Nanobody substitutions against an EthD domain-containing protein

Target, the EthD domain-containing protein from Verruconis gallopava: MTVTVTVLYPPGKFDLDYYLNKHIPLVAKVWGPKGMKDWRVVKNGPGPDGADAPYQIACVITFDSAESLQAALTDPGSKEVFEDPKNYTDEVSRKAIFLAGETVASG

Starting nanobody, numbered sequentially along the chain: QVQLQESGGGLVQPGGSLRLSCAASGDTSNILLMGWYRQSPGKQRELVATILINGFITHVYSVKGRFTISRENAKNAWYLQMNSLKPEDTGVYYCHARPAFEEASWGQGTQVTVSS

Every structure and outcome here is a computer prediction, and nothing is measured in a laboratory.

In the starting binder, Asn30 hydrogen-bonds to the target's Ala96 backbone, Thr58 meets its Gln70, and Phe101 rests against its Pro85, Arg94, Ala96 and Phe98. Does Asn30Asp + Thr58Arg + Phe101His push predicted affinity up or down?

Prediction: Down, sharply. Arg58 and His101 still reach the target, but Asp30 loses its hold, and binder Leu32 leaves target Phe82. Putting polar histidine in a greasy patch may add to the cost.

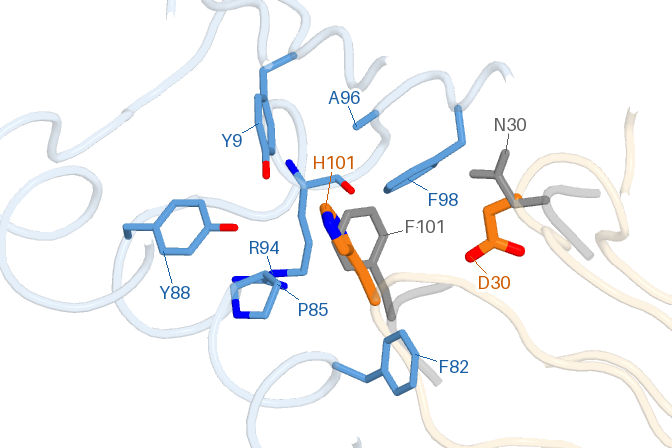
Phe101His and Asn30Asp near target Pro85, Arg94, Ala96 and Phe98, with old side chains gray, new ones orange and target residues blue. These views use one predicted model apiece and draw its polar contacts as dashes; the text counts only contacts that most of the models share.

Binder Leu32 touches the target's Leu73, Phe82 and Phe98, Leu33 its Gln70, Leu73 and Thr74, and Phe56 its Val3, Ala66 and Glu102. Does Leu32Thr + Leu33Thr + Phe56Leu reduce predicted binding?

Prediction: Yes, greatly. No reliable complex emerges. Threonines are probably too short and polar to cover the hydrophobic surface as leucines do.

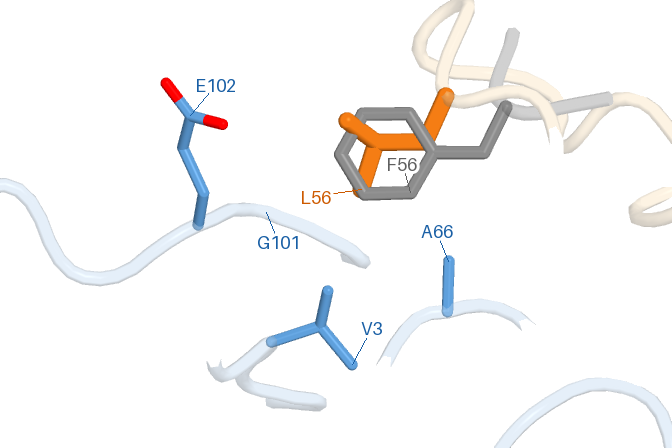
Phe56Leu beside target Val3, Ala66 and Glu102.

Binder Arg98 lies against target Phe82, while Phe56 and Phe101 sit as described above. For Phe56Asn + Arg98Met + Phe101Tyr, indicate the direction of any predicted change in binding.

Prediction: Steeply downward. The binder's placement becomes uncertain, leaving no contacts to show which substitution matters.

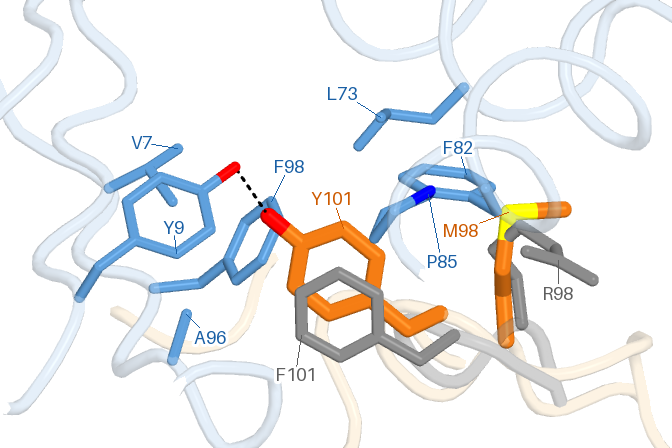
Phe101Tyr and Arg98Met near target Tyr9, Phe82 and Phe98.

The binder's Ala100 nestles against target Phe82 and Phe98, with its Leu33, Phe56 and Arg98 also at the interface. What is the predicted effect of Leu33Ser + Phe56Trp + Arg98Phe + Ala100Ser on binding?

Prediction: Negative, strongly so. There is no dependable docked structure. The serines may give up hydrophobic contact that larger aromatic rings elsewhere cannot replace.

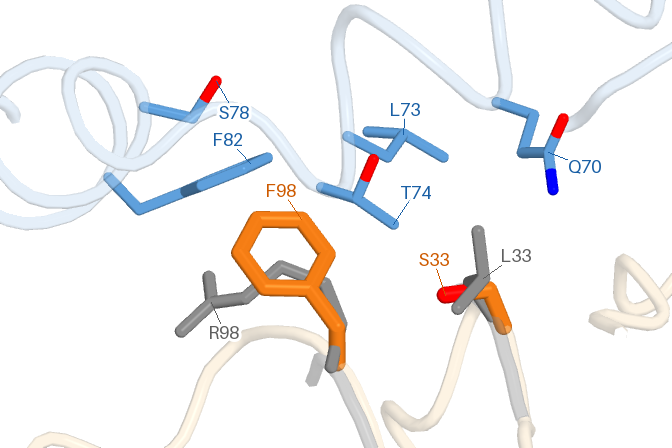
Arg98Phe and Leu33Ser near target Gln70, Leu73 and Phe82.

Binder Thr58, in CDR2, leans on Gln70 in a target helix. How is predicted binding affected by Thr58Lys?

Prediction: Positively. Lys58 forms a salt bridge with target Glu67, the likely source of the gain, since lysine has the reach and charge that threonine lacks. Binder Phe56 also moves toward Glu67, leaving target Val3 and Glu102. This mutant becomes the working design.

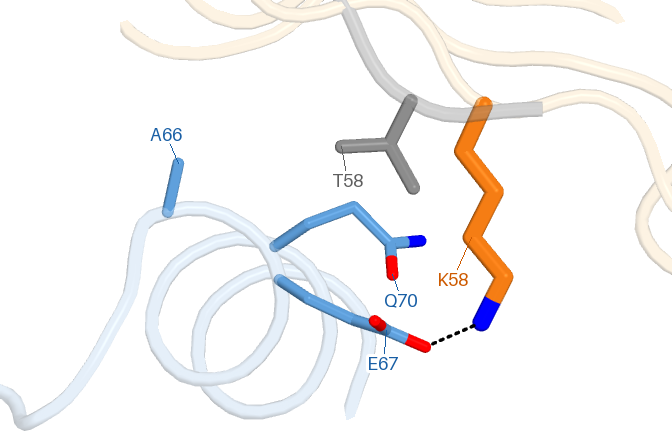
Thr58Lys beside target Ala66, Glu67 and Gln70.

Binder Phe56 now covers target Ala66, Glu67 and Gln70. Would you expect Phe56Asn to raise or lower affinity?

Prediction: Lower it. Asn56 keeps Ala66 and makes a backbone hydrogen bond with Gln70, which apparently does not repay the loss of the ring's broad contact.

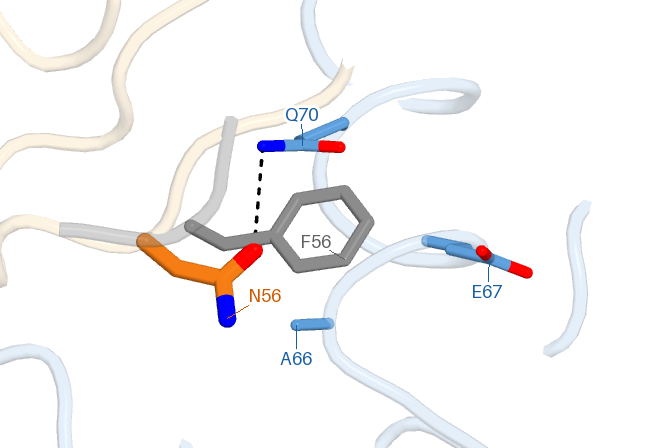
Phe56Asn beside target Ala66, Glu67 and Gln70.

Binder Leu52 sits against target Ala66, Leu69 and Gln70, while binder Leu32, Arg98 and Phe101 engage the patch around the target's Phe82 and Phe98. Does Leu32Ser + Leu52Ser + Arg98Ser + Phe101Tyr weaken predicted binding?

Prediction: Yes, severely. The mutant finds no convincing position, plausibly because the serines strip away so much nonpolar surface.

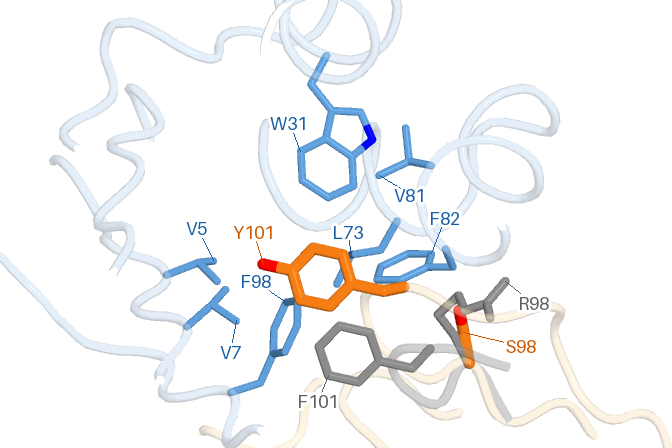
Phe101Tyr and Arg98Ser near target Val7, Phe82 and Phe98.

The binder's Leu32, Leu33 and Leu52 line the target helix bearing Gln70 and Leu73, and its Ala100 touches target Phe98. Which way does predicted binding move with Leu32Val + Leu33Ala + Leu52His + Ala100Leu?

Prediction: Far downward. No trustworthy arrangement results. Most of the new residues remain nonpolar, which suggests that size and shape matter too.

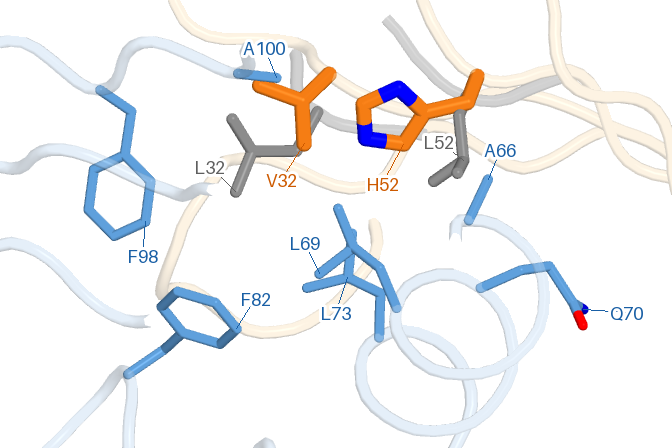
Leu52His and Leu32Val near target Leu69, Leu73 and Phe82.

Binder Asn30 now only grazes the target's Ala96 and Phe98, Ile53 its Ala100, and Asn54 its Ala66 and Ala100, while Phe56 still covers the helix. What is the predicted effect of Asn30His + Ile53Phe + Asn54Ile + Phe56Asn on binding?

Prediction: Positive. His30 hydrogen-bonds to the backbone of target Arg94 and Ala96, Phe53 lies along the strand at target Phe98, Leu99 and Ala100, and Ile54 settles on that same alanine. Asn56 again bonds to Gln70. Since Phe56Asn alone is unfavorable, the other substitutions probably outweigh it together. All four enter the working design.

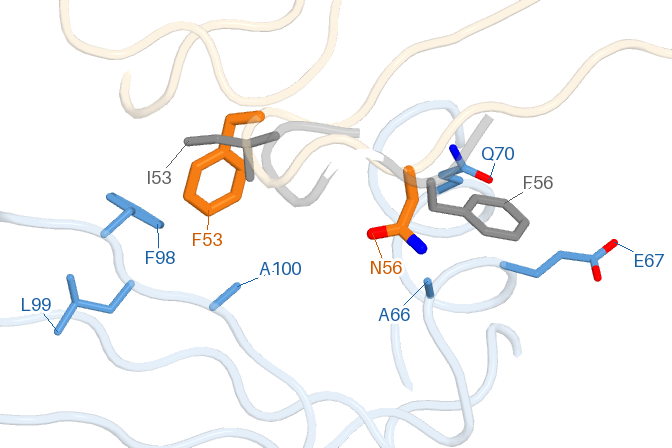
Phe56Asn and Ile53Phe near target Ala66, Gln70, Phe98 and Leu99.

Binder Leu52 and Phe53 hold the helix and strand respectively, Pro99 brushes target Phe82, and Phe101 meets target Tyr9, Pro85, Ser93, Ala96 and Phe98. How does predicted binding respond to Leu52Val + Phe53Leu + Pro99Ile + Phe101Leu?

Prediction: Negatively. The binder shifts, Leu53 loses the strand, and Leu101 no longer reaches Ser93 or Ala96. Val52 moves to target Gln70 and Leu73, while Ile99 remains peripheral. The smaller side chains may fill this surface less well.

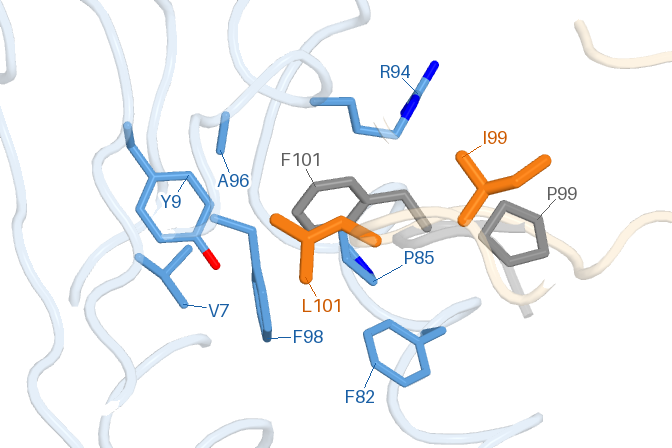
Phe101Leu and Pro99Ile near target Tyr9, Phe82, Pro85 and Phe98.

Binder His30 bonds to the target backbone at Arg94 and Ala96, and binder Leu32 and Phe101 share target Phe98. Does His30Arg + Leu32Ile + Phe101Tyr move predicted affinity up or down?

Prediction: Down. Arg30 loses the hydrogen bonds, Ile32 misses target Phe82, and the binder repositions. Tyr101 gains a hydrogen bond to target His23, seemingly too little compensation.

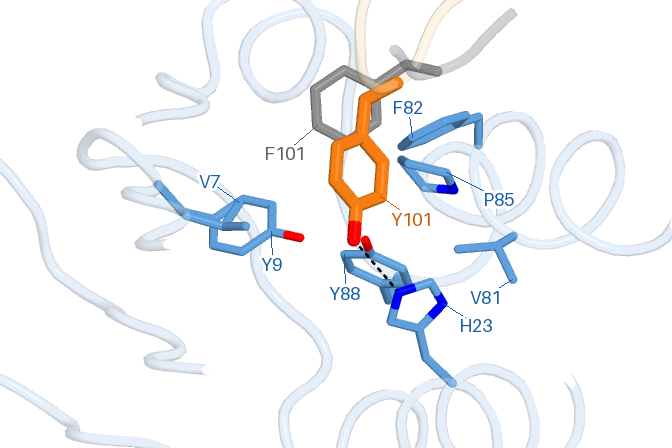
Phe101Tyr among target Val7, His23, Val81 and Phe82.

Binder Lys58 pairs with target Glu67, Phe53 lies on the strand, Arg98 meets target Phe82, and Phe101 occupies its nonpolar patch. Does Phe53Tyr + Lys58Arg + Arg98Thr + Phe101Asp reduce predicted binding?

Prediction: Yes, drastically. The complex cannot be modelled with confidence. Burying a charged aspartate where the phenylalanine ring sits is one plausible cause.

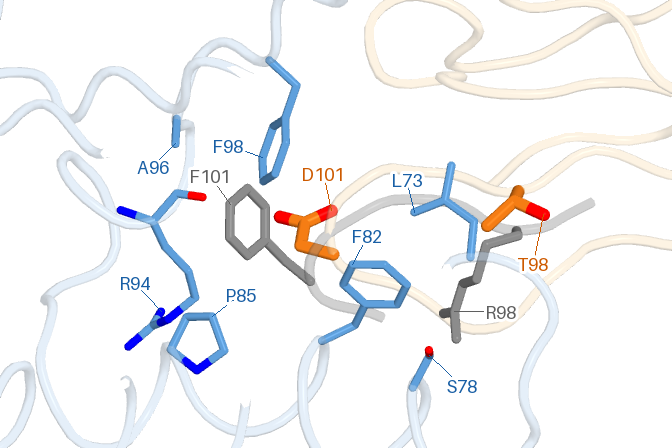
Phe101Asp and Arg98Thr near target Phe82, Pro85 and Phe98.

The binder's Leu32 and Ala100 both contact target Phe82 and Phe98, and its Lys58 makes the salt bridge. For Leu32Met + Lys58Ser + Ala100Asp, give the predicted direction of any change in binding.

Prediction: Downward, by a wide margin. Met32 and Asp100 both lose Phe82, Ser58 cannot replace the salt bridge, and binder Asn56 leaves the helix. A carboxylate against target Phe98 is probably costly as well.

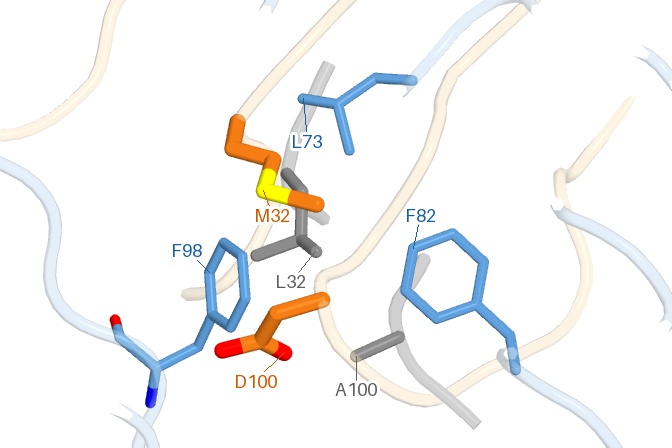
Leu32Met and Ala100Asp beside target Leu73, Phe82 and Phe98.

Binder Pro99, in CDR3, only skims target Phe82. What does Pro99Ile do to predicted binding?

Prediction: Neutral. Ile99 is equally marginal, which may explain the tolerance. Neighboring Arg98 gains contact with target Leu73 and Ser78 without clear benefit, and the working design keeps proline.

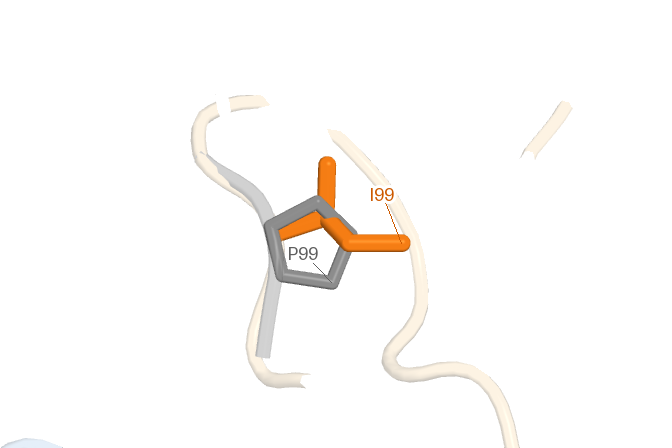
Close-up of the binder's Pro99Ile substitution.

Binder Phe53 spans target Phe98, Leu99 and Ala100, Pro99 is at the fringe, and Ala104 makes no lasting contact. How is predicted binding affected by Phe53Ile + Pro99Ile + Ala104Asp?

Prediction: Positively. Ile53 lets go of the strand, Ile99 stays peripheral, and Asp104 just reaches target Lys79 and Glu83. The binder resettles, bringing its Leu47 and Thr50 onto target Thr74 and giving Thr50 a backbone hydrogen bond with Gln70, while other helix contacts lapse. The new seating may explain the gain better than any one side chain. This becomes the working design.

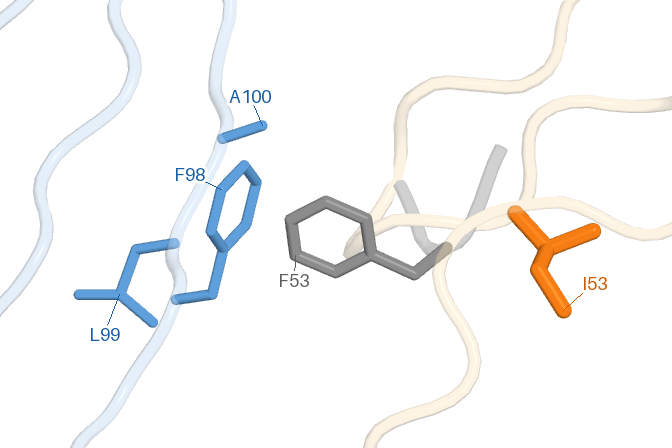
Phe53Ile beside target Phe98, Leu99 and Ala100.

Binder His30 now makes only glancing contact with target Ala96. Does His30Asn push predicted affinity up or down?

Prediction: Neither, it seems. Asn30 has no persistent partner, but there is apparently little to lose in this orientation. The working design retains histidine.

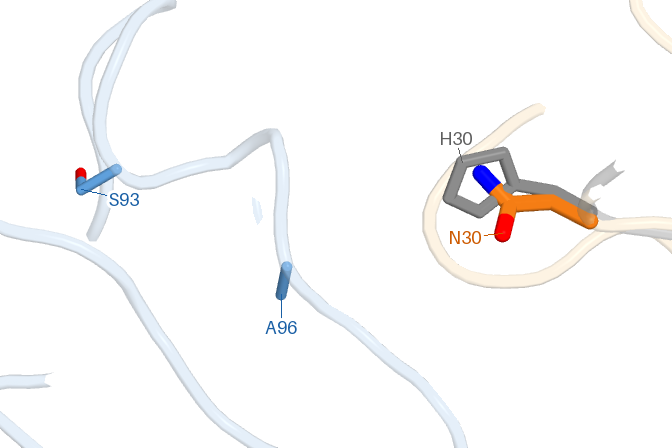
His30Asn near target Ser93 and Ala96.

Binder Ile54 rests on target Ala100, His30 and Asp104 are at the margins, and Lys58 no longer has a stable partner. Does His30Asn + Ile54Asn + Lys58Thr + Asp104Ala reduce predicted binding?

Prediction: Yes, greatly. Asn54 touches target Phe98 and Ala100, the other new residues make no lasting contact, and binder Arg98 loses a hydrogen bond to the target's Asp75 backbone. These changes hardly explain so large a drop. Because His30Asn alone is neutral, the other substitutions are the likelier causes.

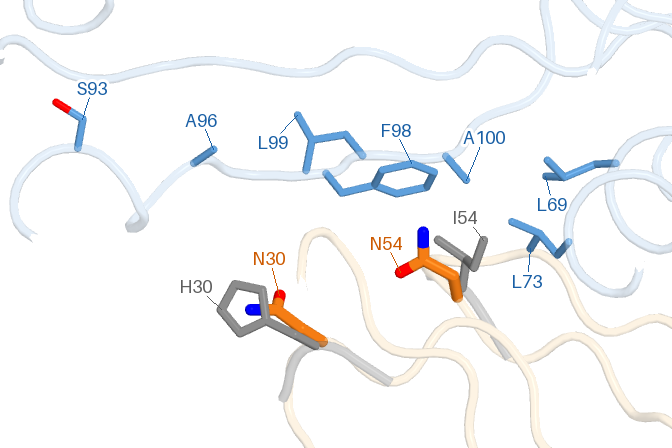
Ile54Asn and His30Asn near target Ala96, Phe98 and Ala100.

The best design overall is predicted to bind far better than the start, with a confidently modelled interface. It carries Asn30His + Asn54Ile + Phe56Asn + Thr58Lys + Pro99Ile + Ala104Asp, position 53 having returned to isoleucine.

Final sequence: QVQLQESGGGLVQPGGSLRLSCAASGDTSHILLMGWYRQSPGKQRELVATILIIGNIKHVYSVKGRFTISRENAKNAWYLQMNSLKPEDTGVYYCHARIAFEEDSWGQGTQVTVSS

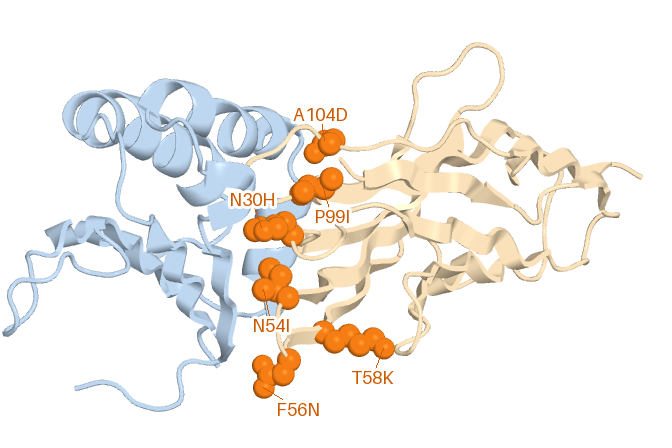
The whole final complex, with the target pale blue, the binder pale orange and side chains that differ from the start as orange spheres.

The predictions favor a binder that covers the target's Leu73, Phe82 and Phe98 with closely fitting nonpolar side chains: leucines at 32 and 33, a small alanine at 100 and phenylalanine at 101. Along the adjoining helices, they favor Leu52 against target Leu69, Thr50 and His59 hydrogen-bonding to target Gln70, and Arg98 lying on target Phe82 while bonding to the backbone at Leu73 and Asp75.

At the edges, the preferred binder combination includes Ile54 on target Ala100, with Lys58 and Asp104. Only lysine shows a benefit on its own, and its salt bridge is absent from the final model. Binder positions 30 and 99 tolerate the single changes tried.

The predictions argue against shrinking the binder's central leucines, replacing its Arg98 or Phe101, or bringing polar or charged groups into the hydrophobic patch. Those changes always come in combinations, so the warning is firmer for the group than for any single position.